The target is molybdopterin-guanine dinucleotide biosynthesis protein B from a Clostridiaceae bacterium, and the sequence used may be just one domain of it. The site centers on a short strand and a helix near its C-terminus, bordered by loops and part of an earlier helix.

Target sequence: MRQIPAISIMGWSGSGKTTLIEKLIPILHRRQIRVGILKHDGHDFEMDHPGKDTWRFSQAGAEVVAISSGRQAAVLENRELELNDLLHRIRDVDLILVEGYKASDLPRIEVHRLANNKPLSTDPDGLAALVTDADIQTTTPCFALDDAQGVAALICHLAGLEQKPFLAE

Starting binder, a 63-residue minibinder: MKNKKYKIKAKNKSELFKKILEKIAKDPEFLKLVSFWWADENTVYFIFKRKDGKYLVVRAEKE

Computed backbone of the complex, before any changes:
């Protein structure tokens, strides 16, 4: 099975990493790049609603609950999974963007914003790129906060993706 | 290192591409062009590999 390339987008809460990812998805999609997203939430999360049938099955102790419709499918695994397990579960995409997972071996792009009042989370020279409004001295490529196109260009190179024709609107 | 930005007078995408390659080829830290990305009809991003193994990203706009 071919390994799908994965790129980590990291940064402190409030840095703008989710906003960057939201801008990247349509840019990549217009270039016929299907995108998978993997997010690490440091706290428990709920993607289901109390009272739904699927929620009730989970409360009863089901380790895995799956549901499908004509437009969507979801699989909930009621157990802890490691990053590699999650990456292997994301299929039928061309690129995986990983939000979080600071300790991964993936190429890392850090989003940093002065207004967030947090230092860089890692040595900038170890990053594949830095997206920031600060003037940081590093040889690492730096992009302005609003330069999602430039970030997409670098991501595609890092992922080894061919540049496909721009999709007509 | 912040990406470099240029605004270039060019008739078409091919001329814009050529002019940017000529500018960057003179840079002593330049090693090779490894990728490019057309953001739209008038805007291209170039990814150059540098001698230190890092990347230089260049944004070019056609005037």
């Amino acid at each position: 099975m071919r390994q799908i390339p994965a790129i980590s987008i990291m940064g402190w809460s409030g840095s703008g990493k989710t906003t960057l990812i939201e801008k990247l998805i349509p840019i990549l999609h217009r270039r016929q790049i299907r995108v998978g997203i993997l997010k690490h939430d440091g706290h428990d999360f709920e993607m289901d609603h109390p009272g739904k049938d699927t929620w009730r099955f989970s409360q009863a102790g089901a380790e895995v609950v799956a549901i499908s419709s004509g437009r969507q499918a979801a699989v909930l695994e009621n157990r802890e999974l490691e990053l590699n397990d999650l990456l292997h579960r994301i299929r039928d995409v061309d690129l995986i963007l990983v939000e979080g997972y600071k300790a991964s071996d993936l190429p890392r792009i850090e989003v940093h914003r002065l207004a967030n009042n947090k230092p860089l989370s890692t040595d900038p020279d170890g990053l594949a790129a830095l997206v920031t409004d600060a003037d940081i001295q590093t040889t690492t490529p730096c992009f302005a906060l609003d330069d999602a196109q430039g970030v997409a260009a670098l991501i595609c190179h890092l992922a080894g993706l061919e540049q496909k024709p721009f999709l007509a609107e | 290192m912040k990406n470099k930005k240029y605004k270039i007078k060019a008739k078409n995408k091919s001329e814009l591409f050529k002019k940017i390659l000529e500018k960057i080829a003179k840079d002593p830290e330049f090693l090779k062009l490894v990728s490019f990305w057309w953001a739209d009809e008038n805007t291209v991003y170039f990814i150059f590999k540098r001698k230190d193994g890092k990347y230089l990203v260049v944004r070019a706009e056609k005037e």

In the starting design, the binder's N-terminal loop pairs with the target backbone from Thr138 to Cys142. Side chains from the binder's second, third and fourth strands lie against the target helix that includes Gln149, Ala153 and His157. Every structure and outcome here comes from computation, with nothing measured in an experiment.

Each step makes one or more swaps in the running best, initially the starting design, and is compared with it. Swaps always refer to binder residues.

Q: What does Ala39Tyr, in the binder's second strand, do?

A: Predicted binding is greatly reduced. Ala39 rests against the target's Gln149, whereas the tyrosine variant cannot be placed reliably on the target. The large ring probably lacks room where a methyl group fits. The swap is dropped.

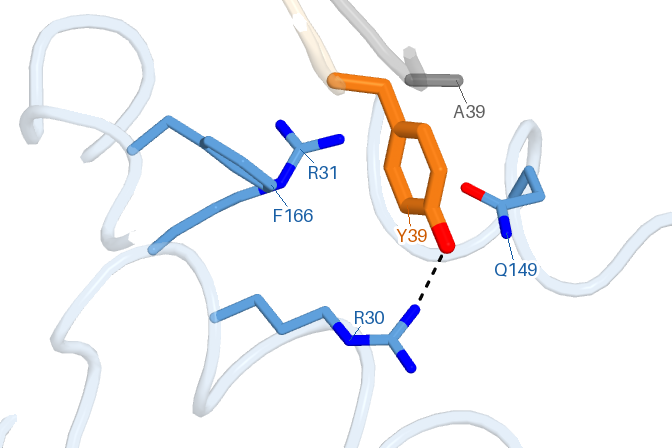
Ala39Tyr near the target's Arg30, Arg31, Gln149 and Phe166, with the old side chain in gray, the new one in orange and target residues in blue. Each close-up shows one of several predicted models, with close polar atoms joined by dashes; only those that persist from model to model count as bonds in the text.

Q: How does the design fare with Phe36Trp and Ala39Gly together in the second strand?

A: The pair is expected to reduce affinity sharply. Phe36 originally lies against the target's Gln163 and Ala39 against Gln149, but the variant has no dependable binding position. Tryptophan adds bulk and glycine can loosen a strand, so either could be responsible. Neither is kept.

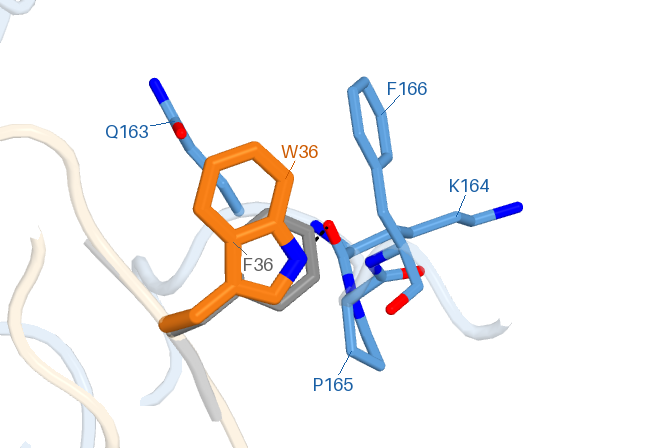
Phe36Trp with the target's Gln163, Lys164, Pro165 and Phe166.

Q: What follows from Arg50Glu, in the third strand?

A: Predicted binding falls steeply. Arg50 only grazes the target's Thr139, and glutamate makes no lasting contact. Elsewhere, the binder's Met1 loses its backbone hydrogen bonds to the target's Thr140 and Cys142, and the binder's Asn3 loses its own to Cys142. The charge reversal may indirectly unsettle this pairing. Arg50 stays.

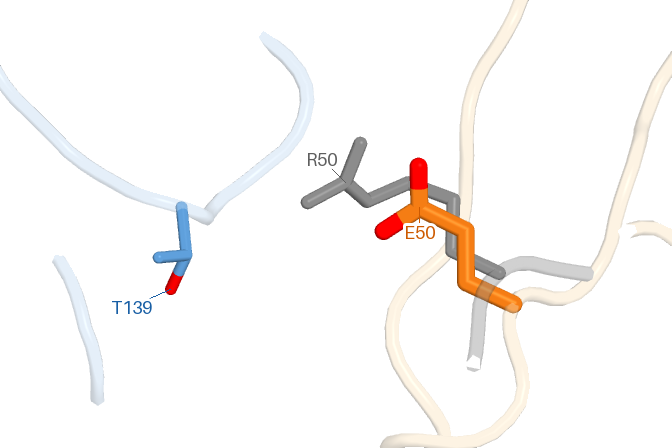
Arg50Glu beside the target's Thr139.

Q: What is the effect of Phe36Glu, in the second strand?

A: Predicted binding is improved. The phenylalanine leans on the target's Gln163, while glutamate hardly reaches it, and the binder's Ile47 loses contact with the target's His157. These contacts do not explain the gain, though a charged side chain may suit this edge of the interface better than an oily ring. The variant becomes the running best.

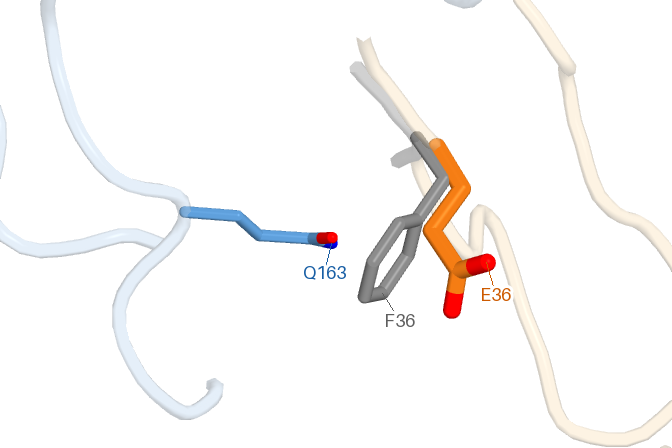
Phe36Glu beside the target's Gln163.

Q: What happens when Trp37Gly in the second strand is combined with Tyr55Leu in the fourth?

A: These swaps are expected to reduce affinity. Trp37 covers the target's Arg31, Ala152, Ala153, Cys156 and Gln163 and hydrogen-bonds to Gln149, whereas glycine merely brushes Gln163. Tyr55 lies on the target's Leu154 and His157 and hydrogen-bonds to the histidine, but leucine makes only light contacts. The binder's Trp38 also loses its backbone hydrogen bond to the target's Arg31. Lost packing is a likely cause, although this step alone cannot divide the blame. Both swaps are discarded.

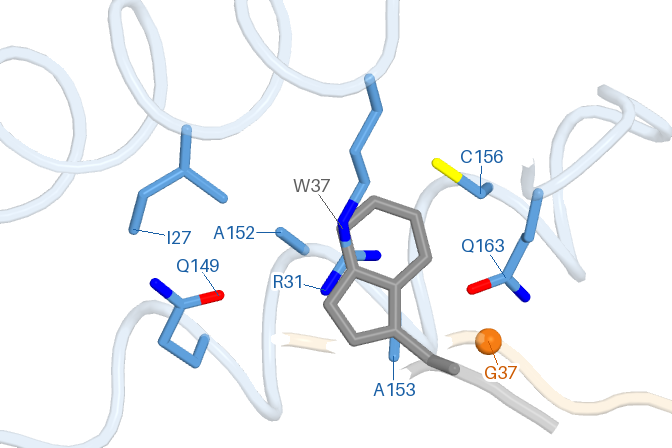
Trp37Gly with the target's Arg31, Gln149, Ala152, Ala153, Cys156 and Gln163.

Q: What comes of Met1Ala at the N-terminus along with Ile47Asp in the third strand?

A: There is a large loss of predicted binding. In the running best, Met1 makes backbone hydrogen bonds with the target's Thr138, Thr140 and Cys142, and Ile47 sits on the target's Ala153 and Leu154. The variant yields no trustworthy complex. Alanine can still offer the same backbone groups, so placing a charged aspartate on a nonpolar patch is the likelier problem, but the swaps are not tested separately. Neither goes forward.

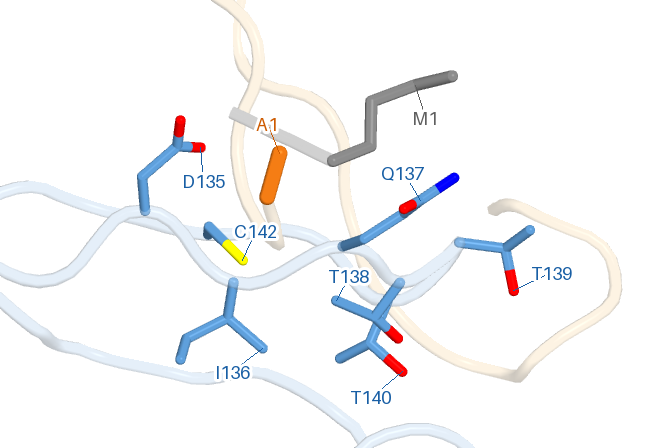
Met1Ala, with the variant laid onto the earlier design's pose, near the target's Thr138, Thr139, Thr140 and Cys142.

Q: How do Asn3Val in the N-terminal loop and Lys13Arg in the first helix affect the design?

A: Together they are expected to enhance affinity. Val3 preserves the backbone hydrogen bonding to the target's Cys142 and trades the asparagine's hydrogen bond to Asp147 for packing against Phe143. Valine favors an extended backbone and suits an aromatic neighbor, making it a plausible source of the gain. Position 13 has no lasting target contact with either side chain, though a contribution from it cannot be excluded. Both swaps join Glu36 in the running best.

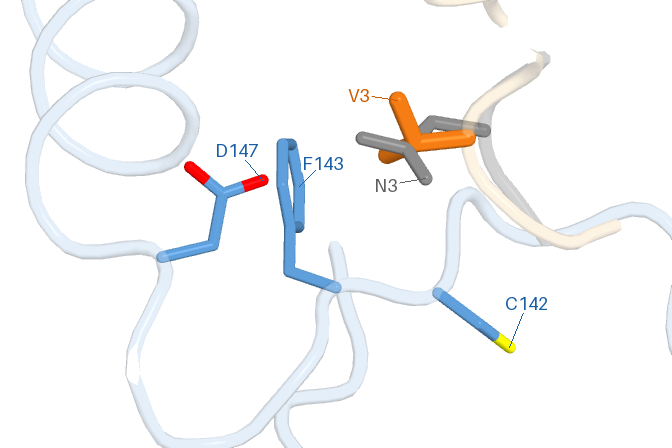
Asn3Val with the target's Cys142, Phe143 and Asp147.

Q: What results from Tyr45Phe plus Arg50Met, both in the third strand?

A: Predicted binding is severely reduced. Tyr45 hydrogen-bonds to the target's Asp147 and lies against Asp147, Gln149 and Gly150, while Arg50 just skims Thr139. After the swaps, the binder's placement is uncertain. Phenylalanine lacks the hydrogen-bonding hydroxyl and methionine lacks the positive charge, and either loss could matter. The running best stands.

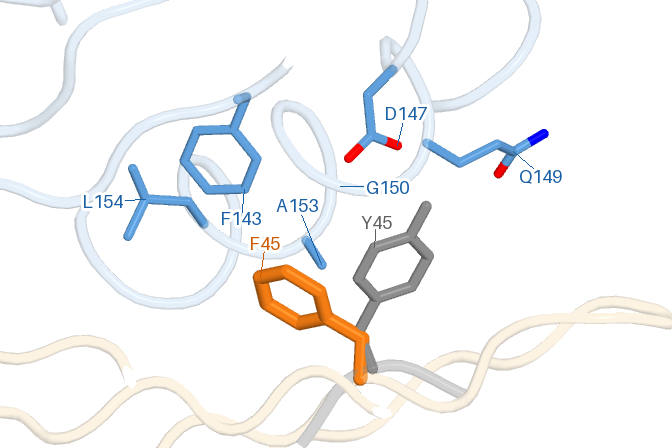
Tyr45Phe with the target's Phe143, Asp147, Gln149 and Gly150.

Q: What does Val57Gln, in the fourth strand, do?

A: It is expected to reduce affinity by a wide margin. Val57 nestles against the target's Phe143, and with glutamine the complex can no longer be modelled with confidence. A longer, polar side chain probably fits poorly at this nonpolar contact. Valine is retained.

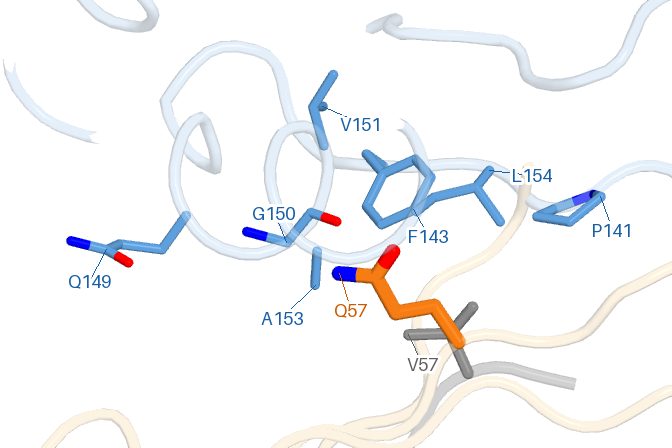
Val57Gln, with the variant laid onto the earlier design's pose, near the target's Pro141, Phe143, Ala153 and Leu154.

Q: How does the design respond to Ser35Asp, in the second strand?

A: Predicted binding is essentially unchanged. Serine touches the target's His157, and aspartate keeps that contact while adding a hydrogen bond to it. The binder's Ile47 also regains His157, while its Trp37 loses the target's Ala152. The new bond may only repay the cost of drawing a carboxylate away from water. The swap is not adopted.

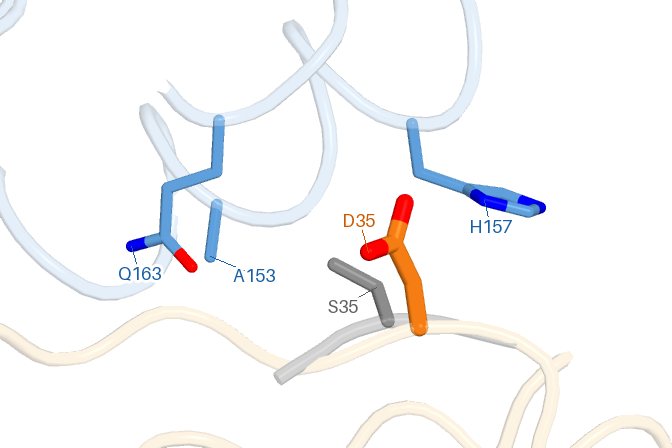
Ser35Asp with the target's Ala153, His157 and Gln163.

Q: What is the effect of Ser14Lys, in the first helix?

A: Expected affinity stays about the same. Neither serine nor lysine holds a contact with the target, so the added length and charge presumably go unused at the interface. Ser14 remains.

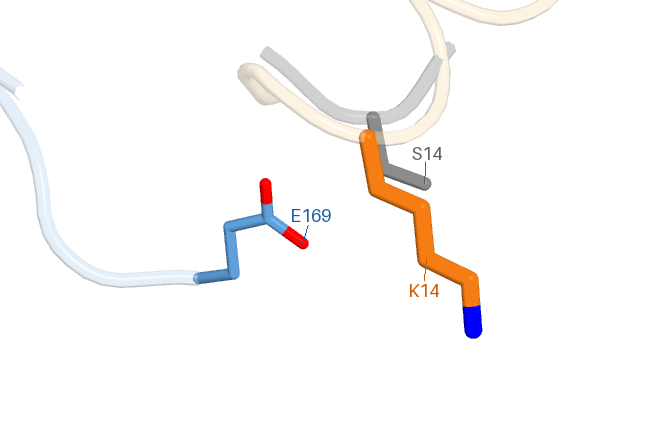
Ser14Lys with the target's Glu169.

Q: What follows from Trp37Phe, in the second strand?

A: Predicted binding holds roughly level. Phenylalanine still covers the target's Arg31, Ala152, Ala153 and Cys156, but gives up the tryptophan's contact with Gln163 and hydrogen bond to Gln149. This suggests that aromatic packing is the main job here and the hydrogen bond is dispensable. With no gain, the running best keeps Trp37.

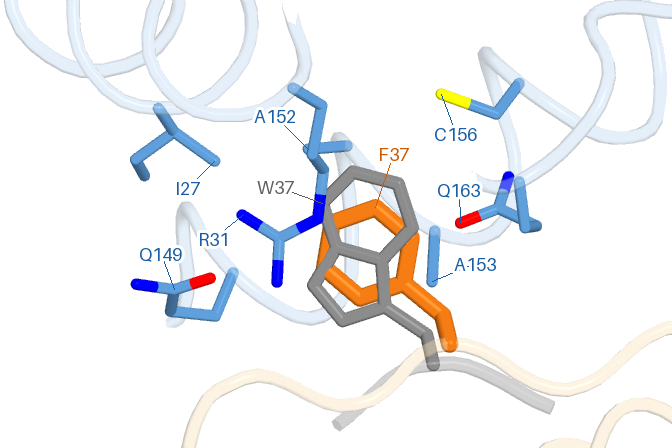
Trp37Phe with the target's Arg31, Gln149, Ala152, Ala153, Cys156 and Gln163.

Q: What happens with Tyr55Leu on its own?

A: Predicted binding is practically unchanged. Tyr55 lies on the target's Leu154, His157 and Leu158 and hydrogen-bonds to His157, whereas leucine only grazes Thr139, Pro141, Leu154 and His157. The binder's Ile47 exchanges contact with the target's Ala153 for His157, perhaps compensating. This tolerance points to Trp37Gly as the main cost in the earlier pairing, although the running best has changed since then. Leucine is not carried forward.

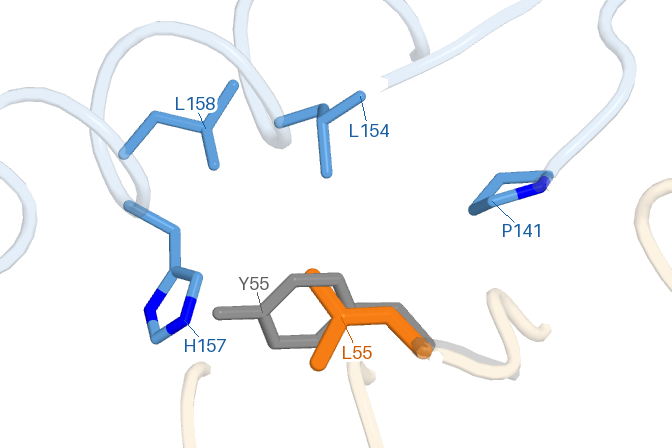
Tyr55Leu with the target's Pro141, Leu154, His157 and Leu158.

Q: How does the design fare with Trp37Phe and Tyr55Leu together?

A: Again there is no real change in predicted binding. Phe37 keeps the central packing of Trp37 without its hydrogen bond, and Leu55 replaces the close contacts of Tyr55 with light ones. The binder's Tyr45 gains a hydrogen bond to the backbone of the target's Gly150, while its Lys54 loses one to Thr140 and its Ile47 leaves Ala153. Leu55 is thus tolerated alongside phenylalanine at 37, further suggesting that the ring matters. The running best is unaltered.

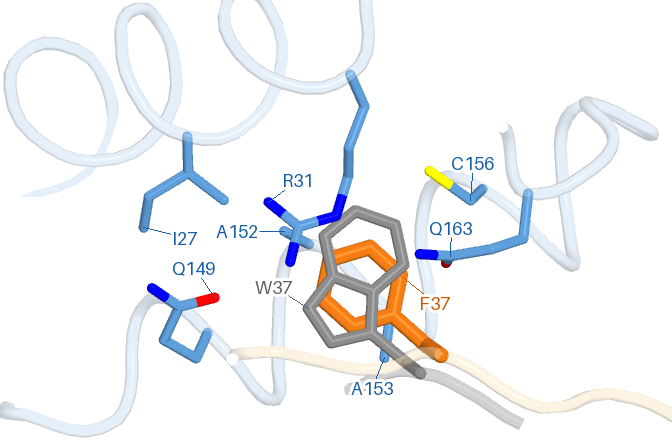
Trp37Phe in the double swap, with the target's Arg31, Gln149, Ala152, Ala153 and Cys156.

Q: What comes of Arg50Asp, in the third strand?

A: The swap is expected to reduce affinity greatly. The arginine's faint contact with the target's Thr139 disappears and the binder shifts position. Its Lys54 loses hydrogen bonds to the target's Asp125 backbone and Thr140, and its Tyr55 comes off the target's Leu154. As with glutamate, the damage appears at other residues, so Arg50 may support the binder's local shape or charge balance. Arginine is kept.

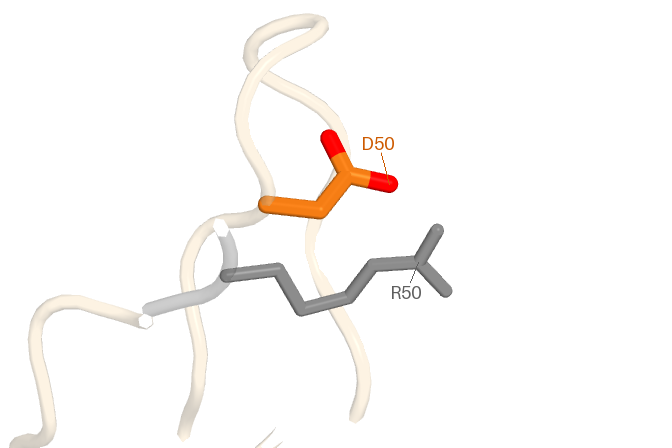
Arg50Asp, with the old binder laid onto the new pose and no target residue close enough to be drawn.

Q: What does Val34Pro, in the second strand, do?

A: Predicted binding drops drastically. Val34 rests on the target's His157, but the proline variant has no convincing docked position. Proline lacks a backbone NH and restricts backbone angles, so it probably distorts the strand. The swap is set aside.

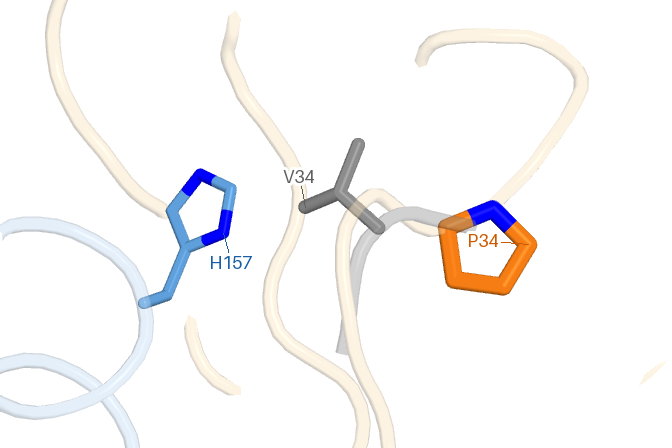
Val34Pro, with the variant laid onto the earlier design's pose, beside the target's His157.

Q: What is the effect of Glu36Arg, in the second strand?

A: Predicted binding is reduced. Both side chains only brush the target's Gln163, so the contacts offer no explanation. Since glutamate outperforms both phenylalanine and arginine, negative charge may be what helps here, more than polarity alone. Glu36 stays.

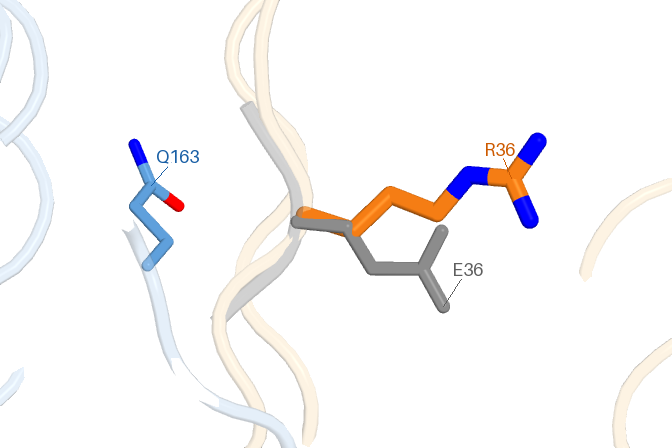
Glu36Arg beside the target's Gln163.

The best design overall carries Asn3Val, Lys13Arg and Phe36Glu. Its predicted binding is greatly improved over the start, and its interface is modelled with confidence.

Final sequence: MKVKKYKIKAKNRSELFKKILEKIAKDPEFLKLVSEWWADENTVYFIFKRKDGKYLVVRAEKE

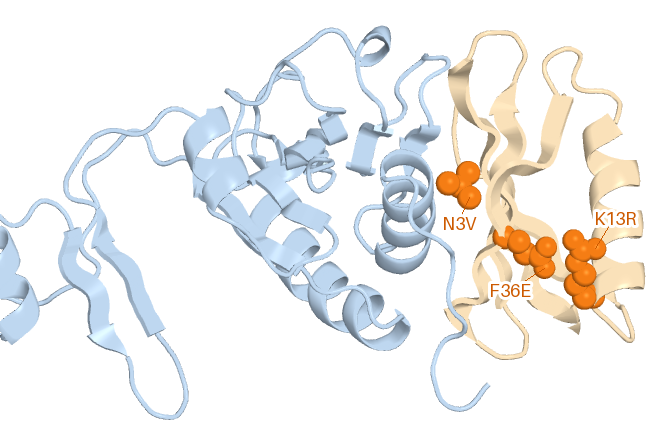
The whole final complex, with the target in pale blue, the binder in pale orange and the side chains that differ from the start as orange spheres.

For this target, the predictions favor a binder that pairs its backbone at positions 1 and 3 with the target's Thr138 to Cys142 stretch and lays nonpolar side chains alongside. Valine at 57 suits the target's Phe143, as apparently does valine at 3. An aromatic ring at 37, tryptophan or phenylalanine, covers the target's Arg31, Ala152, Ala153 and Cys156. Ile47 on the target's Ala153 and Leu154 and Tyr45 at its Asp147 look worth preserving, although each is changed only alongside another swap.

Around this core, the predictions favor alanine at binder position 39, valine at 34, glutamate at 36 and arginine at 50, the last two despite minimal contact. Position 55 accepts tyrosine or leucine and position 35 serine or aspartate, and side-chain hydrogen bonds to the target's His157 bring no clear benefit. The models argue against a bulky ring at 39, proline at 34, glutamine at 57, an acid at 50 and arginine at 36, and less directly against glycine at 37 and aspartate at 47.